User: A lone tryptophan sits in the binding site of this target, a co-chaperonin from unclassified Caudoviricetes.

Target sequence: MKRIIPLNDIMIVRLIENEAVSQGGIVLTSKSVEKSIRGEVMIANTLSFDRNGERRDPLVQAGDIVVMQSGSVGTDVSDAPDDERWIAVPEDCVYYIVKEV

Starting minibinder, 89 residues: SRRRVVAERLRVVLRRAFKAGGTEEAVERALREAFEIAREAGVSPEEAKEIVKKAIEAYFYNQPEKGERLLANLEKVFERVAREFEAQQ

In silico complex, binder last:
């Protein structure tokens, strides 16, 4: 049995398809599709550093939803489960976290 | 795809239970809600169970013993919930 151990400030994120894209390619909200991508943190980073380079607790935890810049971010994780697209991405590529209350 | 939309909804429900500590009670409540969502979407109980199994396996990718414990309990909860739904027919 294998495990994925992200190094440095890398986290493992499962990409979530936009509703507009997943409904047959008809764009319902094109502005949101073009500006960002969403994902679920599958494996959180263990290292995080503030602006002074000092270590802090990671900003995410597994299960968090993160929003990242659209386009080419991170690297595909070929060891992901079948039918899922996971990427390895630095913590700094996250614009914000969506917290459920 | 409708199946993918349903799968994402099921993951939301499961994730709440896992963040609440993953107790047997929290997981059972989450599974009941998940089967209701699947039922409303026209997804069979068997297909919903497979979606839930995949979600548990993915979420606990690096914690396989915890995932296996939850999977072992899934069958019992699935049968209980399915019987309750049949009794409402």
């Amino acid at each position: 049995m294998k495990r994925i151990i992200p190094l440095n400030d890398i986290m493992i994120v499962r990409l979530i398809e936009n509703e507009a894209v997943s409904q047959g390619g008809i764009v319902l909200t094109s502005k949101s599709v073009e500006k960002s991508i969403r994902g679920e943190v599958m494996i959180a980073n263990t290292l995080s550093f503030d602006r002074n380079g000092e270590r802090r607790d990671p900003l995410v935890q597994a299960g968090d939803i993160v929003v990242m810049q659209s386009g080419s971010v991170g690297t595909d994780v070929s060891d992901a489960p079948d039918d899922e697209r996971w990427i390895a991405v630095p913590e700094d590529c996250v614009y914000y976290i969506v917290k459920e209350v | 795809s409708r199946r993918r939309v349903v799968a994402e909804r099921l993951r939301v429900v499961l994730r709440r239970a896992f963040k609440a500590g993953g107790t047997e009670e929290a997981v059972e409540r989450a599974l009941r809600e998940a089967f209701e969502i699947a039922r409303e979407a026209g997804v069979s109980p068997e297909e919903a169970k497979e979606i839930v199994k995949k979600a548990i396996e993915a979420y606990f990718y690096n914690q396989p013993e915890k995932g296996e414990r939850l999977l072992a309990n899934l069958e019992k909860v699935f049968e209980r919930v399915a019987r309750e739904f049949e009794a409402q027919q």

How should I read the results?

Expert: Every structure and binding effect here is computed, not measured. Each round swaps binder residues in the best design so far and is judged against it. Only improvements carry forward.

User: Binder Asn62, in a loop, rests against target Arg3 and hydrogen-bonds to the Ile4 backbone. What does Asn62 to Tyr do to binding?

Expert: Predicted binding becomes much weaker. No reliable complex emerges, perhaps because the bulky ring cannot reproduce the small amide's hydrogen bond.

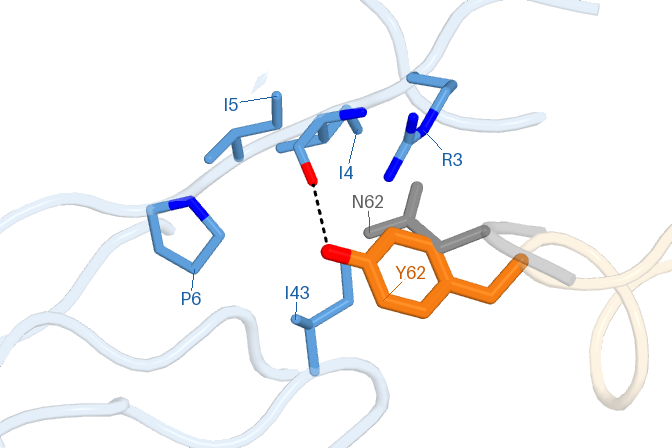
Asn62 to Tyr, with the old side chain gray, the new one orange, and target residues including Arg3 and Ile4 blue. Each close-up shows one of several predicted models, with close polar atoms joined by dashes; the text counts only contacts that most of the models share.

User: Binder Arg11 forms salt bridges with target Glu40 and Glu84, Arg15 pairs with target Glu40, and Tyr61 lies against target Arg3, Ile4, Pro81 and Trp86. Do Arg11 to Glu, Arg15 to Ala and Tyr61 to Met together favor complex formation?

Expert: They are predicted to disfavor it strongly, leaving the binder's placement uncertain. Charge repulsion and lost ring packing are plausible, but inseparable here.

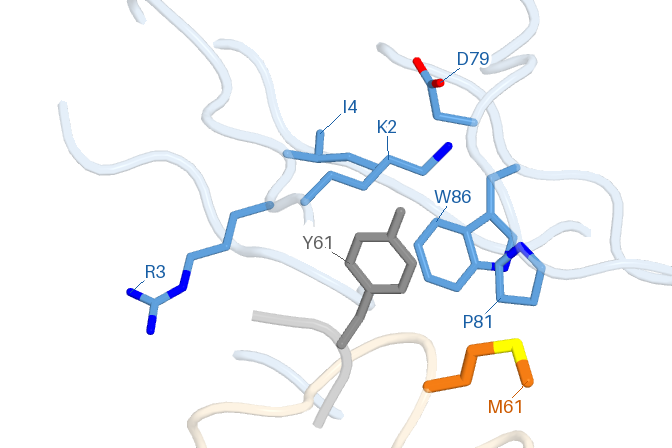
Tyr61 to Met, overlaid on the earlier pose, near target Ile4, Pro81 and Trp86.

User: Binder Arg15 also touches target Gly63, Ala58 grazes target Met42, Glu84 and Trp86, and Tyr59 contacts target Ala62 and Gly63. Arg15 to Gln, Ala58 to Phe and Tyr59 to Phe would impair recognition: true?

Expert: True, modelled recognition suffers badly. No dependable structure results; a lost charge or crowding at position 58 might contribute.

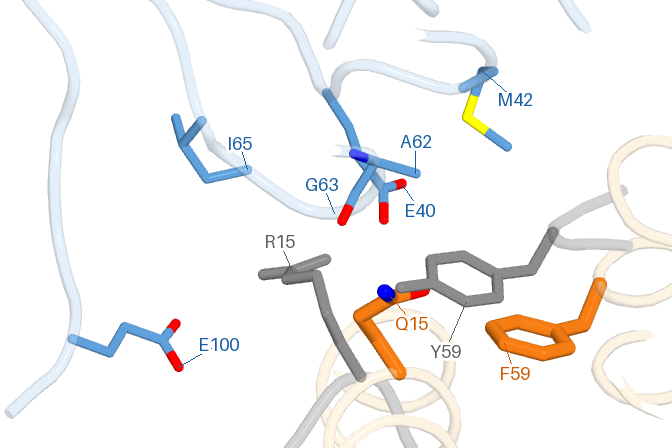
Arg15 to Gln and Tyr59 to Phe, overlaid on the earlier pose, near target Glu40 and Gly63.

User: Binder Glu8 pairs with target Arg14, Arg11 with the two target glutamates, and Tyr59 meets target Ala62. Would Glu8 to Asp, Arg11 to Lys and Tyr59 to Val be a step backward?

Expert: Yes, predicted binding worsens greatly, with no clear docking. Charges are preserved, so shorter reach or altered shape may matter.

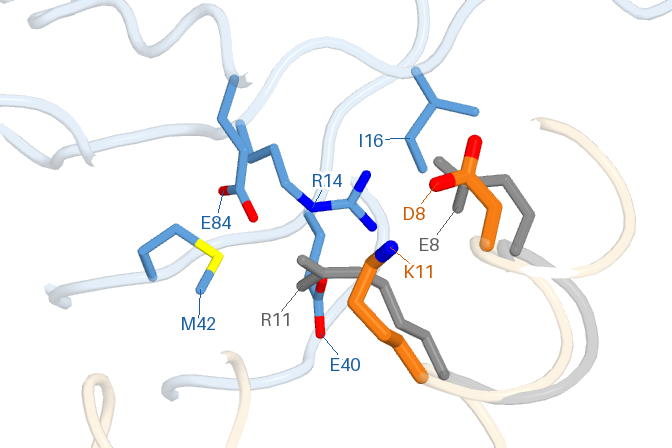
Arg11 to Lys and Glu8 to Asp, overlaid on the earlier pose, near target Arg14 and Glu40.

User: Binder Tyr59, on helix 3, hydrogen-bonds to the backbone of target Ala62. Should Tyr59 to Phe alone go into affinity maturation?

Expert: Yes, it is predicted to boost binding, and it is kept. The ring gives up that bond and settles against target Met42, whose greasy side chain probably suits phenylalanine.

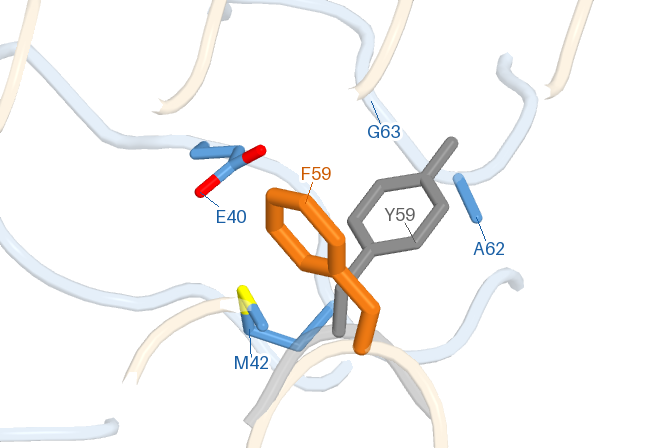
Tyr59 to Phe near target Met42, Ala62 and Gly63.

User: Binder Phe59 now touches target Met42, Asn62 holds target Arg3 and Ile4, and Glu65 pairs with target Arg3. Do Phe59 to Val, Asn62 to Ser and Glu65 to Asp make a stronger or weaker binder?

Expert: A much weaker one, as computed. Its contacts are unresolved, though any of these shorter side chains could miss its partner.

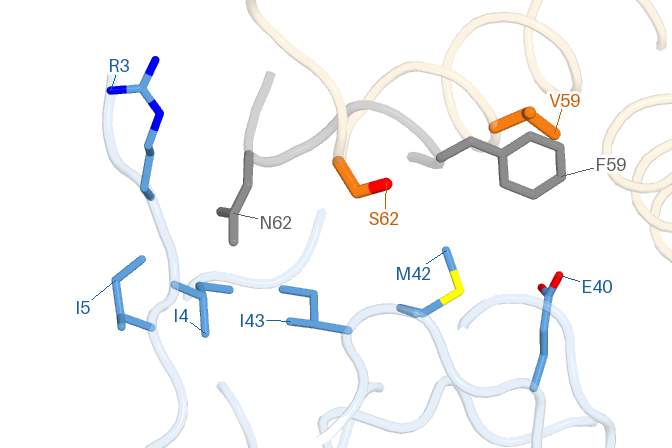
Asn62 to Ser and Phe59 to Val, overlaid on the earlier pose, near target Ile4 and Met42.

User: Binder Val5, on helix 1, has no lasting target contact. What consequence does Val5 to Ile have?

Expert: Predicted binding weakens sharply. Ile5 brushes target Glu19, while binder Tyr61 loses contact with target Arg3. These small changes do not explain the drop.

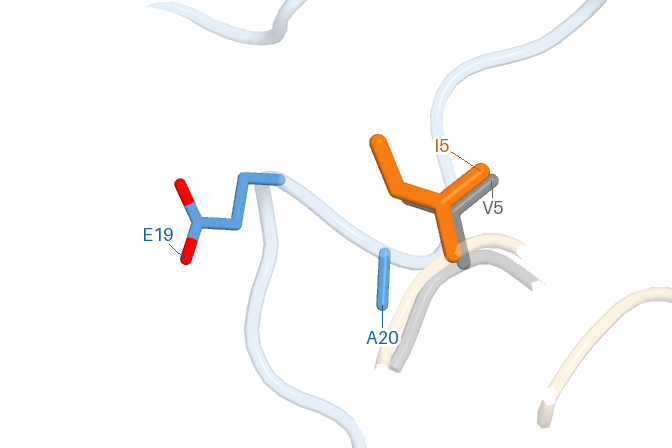
Val5 to Ile near target Glu19 and Ala20.

User: Binder Asn62 hydrogen-bonds with target Arg3 and Ile4. Is complex formation favored or disfavored by Asn62 to Ser alone?

Expert: Heavily disfavored in the prediction, with no trustworthy pose. Serine is polar but may be too short to reach the target backbone.

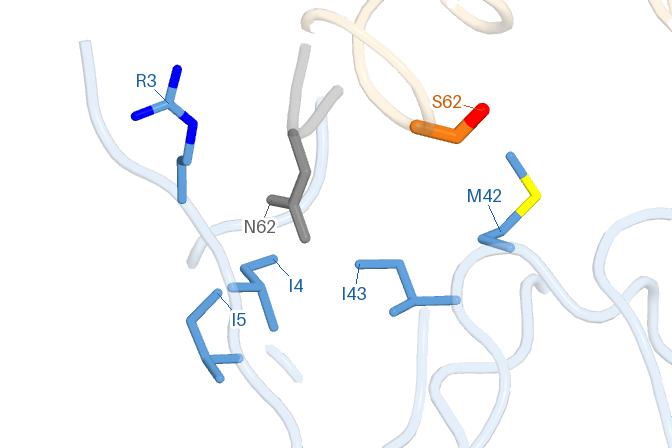
Asn62 to Ser, overlaid on the earlier pose, near target Arg3 and Ile4.

User: Starting from those same contacts, Asn62 to Tyr would impair recognition with binder Phe59 present: true?

Expert: True, predicted recognition falls steeply, and placement is again uncertain. With smaller and larger replacements both losing, asparagine's geometry seems important.

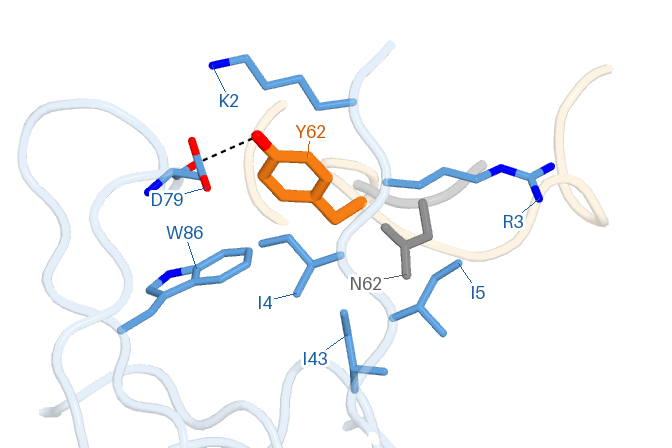
Asn62 to Tyr near target Arg3, Ile4 and Ile43.

User: Binder Arg11 pairs with target Glu40 and Glu84, Arg16 with target Glu100, and Lys19 with target Asp64. Would Arg11 to Asp, Arg16 to Lys and Lys19 to His be a step backward?

Expert: Yes, a large one for modelled binding. No convincing arrangement appears. Removing positive charge opposite these acids probably hurts, though no swap is isolated.

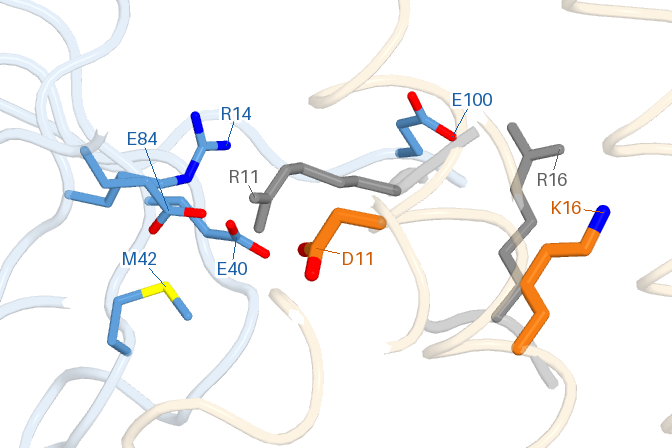
Arg11 to Asp and Arg16 to Lys, overlaid on the earlier pose, near target Glu40, Glu84 and Glu100.

User: Binder Glu8 bridges to target Arg14 and leans on target Ile16. Should Glu8 to Asp alone go into affinity maturation?

Expert: No, it is expected to undermine binding severely. The complex is unresolved, but a side chain one carbon shorter may reach both partners poorly.

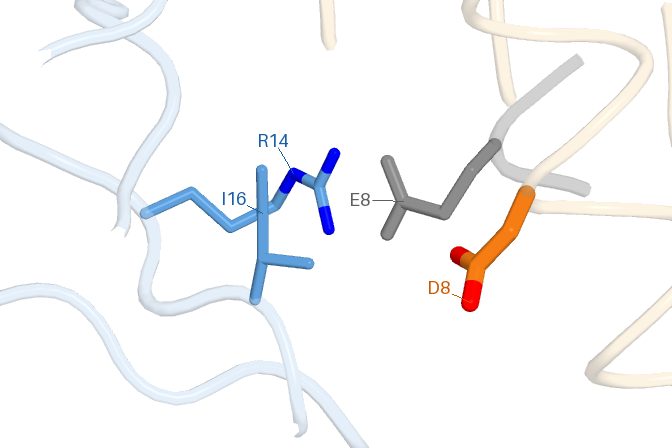
Glu8 to Asp near target Arg14 and Ile16.

User: Binder Val12 only skims target Glu100. Is the Val12 to Gly variant stronger or weaker?

Expert: Far weaker, by prediction. Gly12 makes no persistent target contact, although binder Arg15 gains one with target Ile65. Flexible glycine may destabilize helix 1.

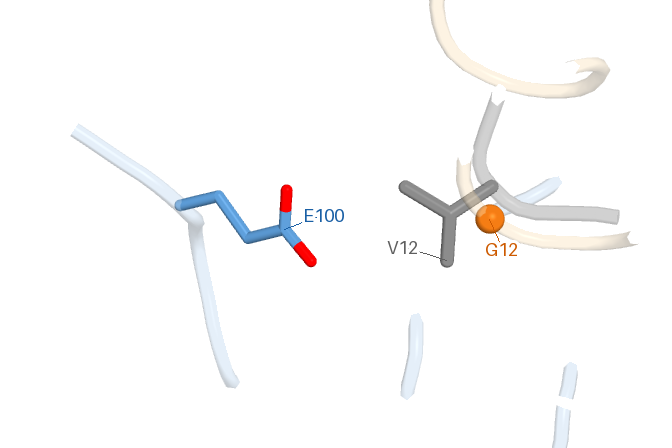
Val12 to Gly near target Glu100.

User: Binder Lys19 forms a salt bridge with target Asp64. How does Lys19 to Leu affect binding?

Expert: Computed binding becomes much weaker, without a settled pose. The likely cause is that uncharged leucine cannot keep the bridge.

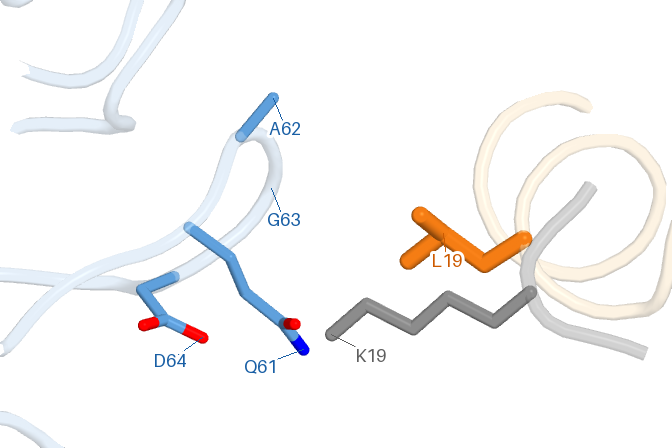
Lys19 to Leu near target Gly63 and Asp64.

User: At that same contact with target Asp64, does Lys19 to Val favor complex formation?

Expert: It is predicted to disfavor it greatly. Docking is again unreliable, consistent with a hydrophobic residue being a poor partner for an acid.

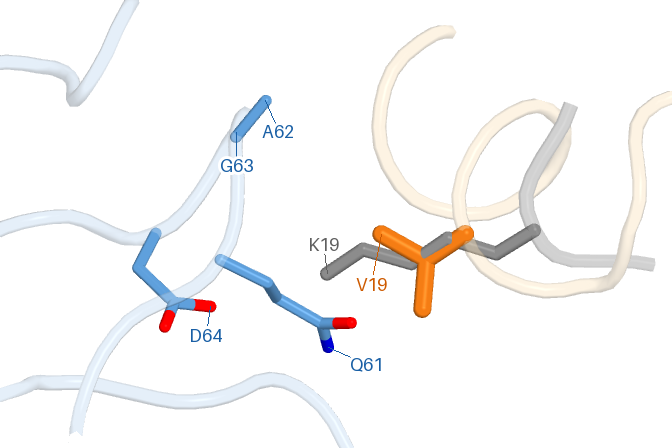
Lys19 to Val near target Gly63 and Asp64.

User: Binder Ala58, on helix 3, lightly touches target Met42, Glu84 and Trp86. Ala58 to Ser would impair recognition: true?

Expert: Not true; predicted recognition improves, and Ser58 is kept. It hydrogen-bonds to target Glu84 with little added bulk, apparently outweighing the contact binder Tyr61 loses with target Arg3.

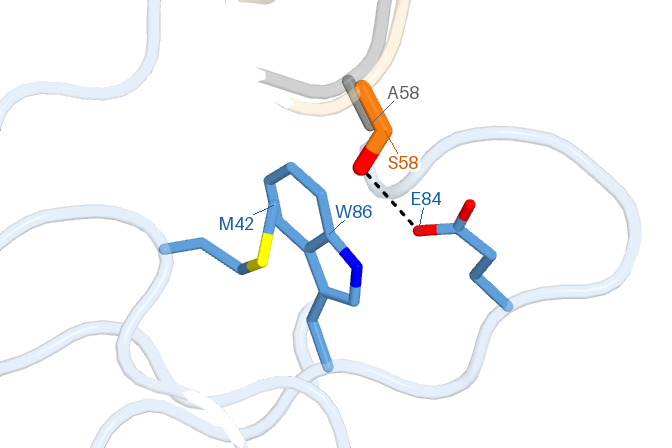
Ala58 to Ser near target Met42, Glu84 and Trp86.

User: Binder Val5 lacks a steady partner, Arg15 meets target Glu40 and Gly63, and Tyr61 touches target Ile4, Pro81 and Trp86 while hydrogen-bonding to the Asp79 backbone. Would Val5 to Ile, Arg15 to Lys and Tyr61 to Phe be a step backward?

Expert: No, a predicted step forward, and all three are kept. Ile5 rests against target Ala20 and Gln23. Lys15 retains arginine's contacts and hydrogen-bonds to the target's Gly63 backbone. Phe61 loses tyrosine's hydrogen bond but adds target Lys2 and Arg3 to its packing, while binder Phe59 gains target Ala62 and Gly63.

The fit may be closer overall, but no single swap earns the credit. Ile5 fared badly alone, so its effect may depend on context, or the others may compensate.

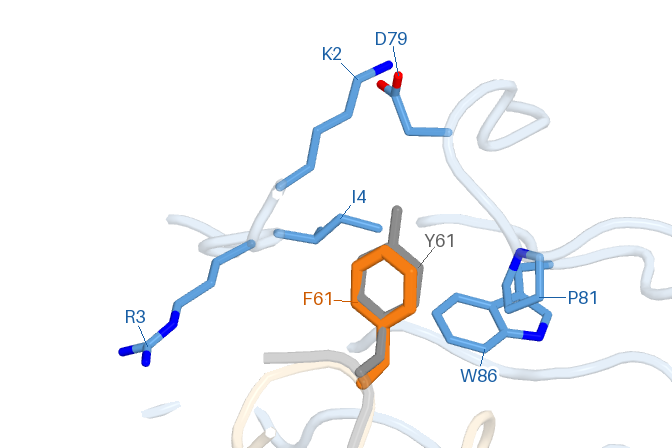
Tyr61 to Phe near target Arg3, Ile4, Pro81 and Trp86.

User: Binder Pro64, on helix 4, sits against target Arg3. Should Pro64 to Tyr go into affinity maturation?

Expert: No, predicted binding drops sharply. Tyr64 scarcely reaches target Arg3, binder Phe61 loses that residue, and binder Phe59 loses target Ala62 and Gly63. Rigid proline may help position the neighboring loop.

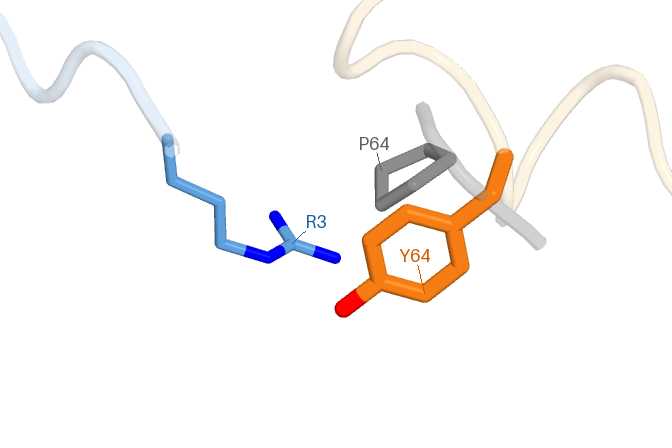
Pro64 to Tyr near target Arg3, with the old binder overlaid on the new pose.

User: Which design is best overall?

Expert: The one combining Val5 to Ile, Arg15 to Lys, Ala58 to Ser, Tyr59 to Phe and Tyr61 to Phe. It is predicted to bind far better than the start, with a confidently modelled interface.

Its sequence: SRRRIVAERLRVVLKRAFKAGGTEEAVERALREAFEIAREAGVSPEEAKEIVKKAIESFFFNQPEKGERLLANLEKVFERVAREFEAQQ

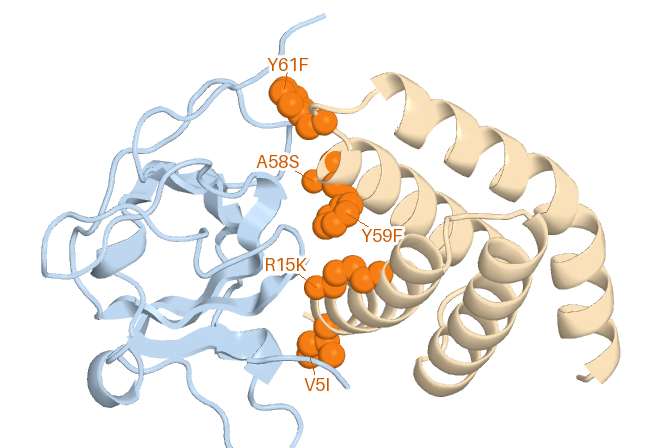
The final complex, with the target pale blue, the binder pale orange, and side chains that differ from the start as orange spheres.

User: What does this target want from a binder?

Expert: The predictions favor long, charged side chains along helix 1: Arg4 for target Glu17, Glu8 for target Arg14, Arg11 for target Glu40 and Glu84, and Lys15 for target Glu40. Binder Lys19 also looks worth retaining, although its salt bridge is not among the final contacts.

Elsewhere they favor a small hydroxyl at binder position 58, phenylalanine at 59, asparagine at 62 for the target backbone, and proline at 64. Binder Phe61 supplies a ring against target Trp86, though it, Ile5 and Lys15 are supported only as a group.

They argue against shortening binder Glu8, placing glycine at 12, making 19 hydrophobic, resizing Asn62, or putting tyrosine at 64.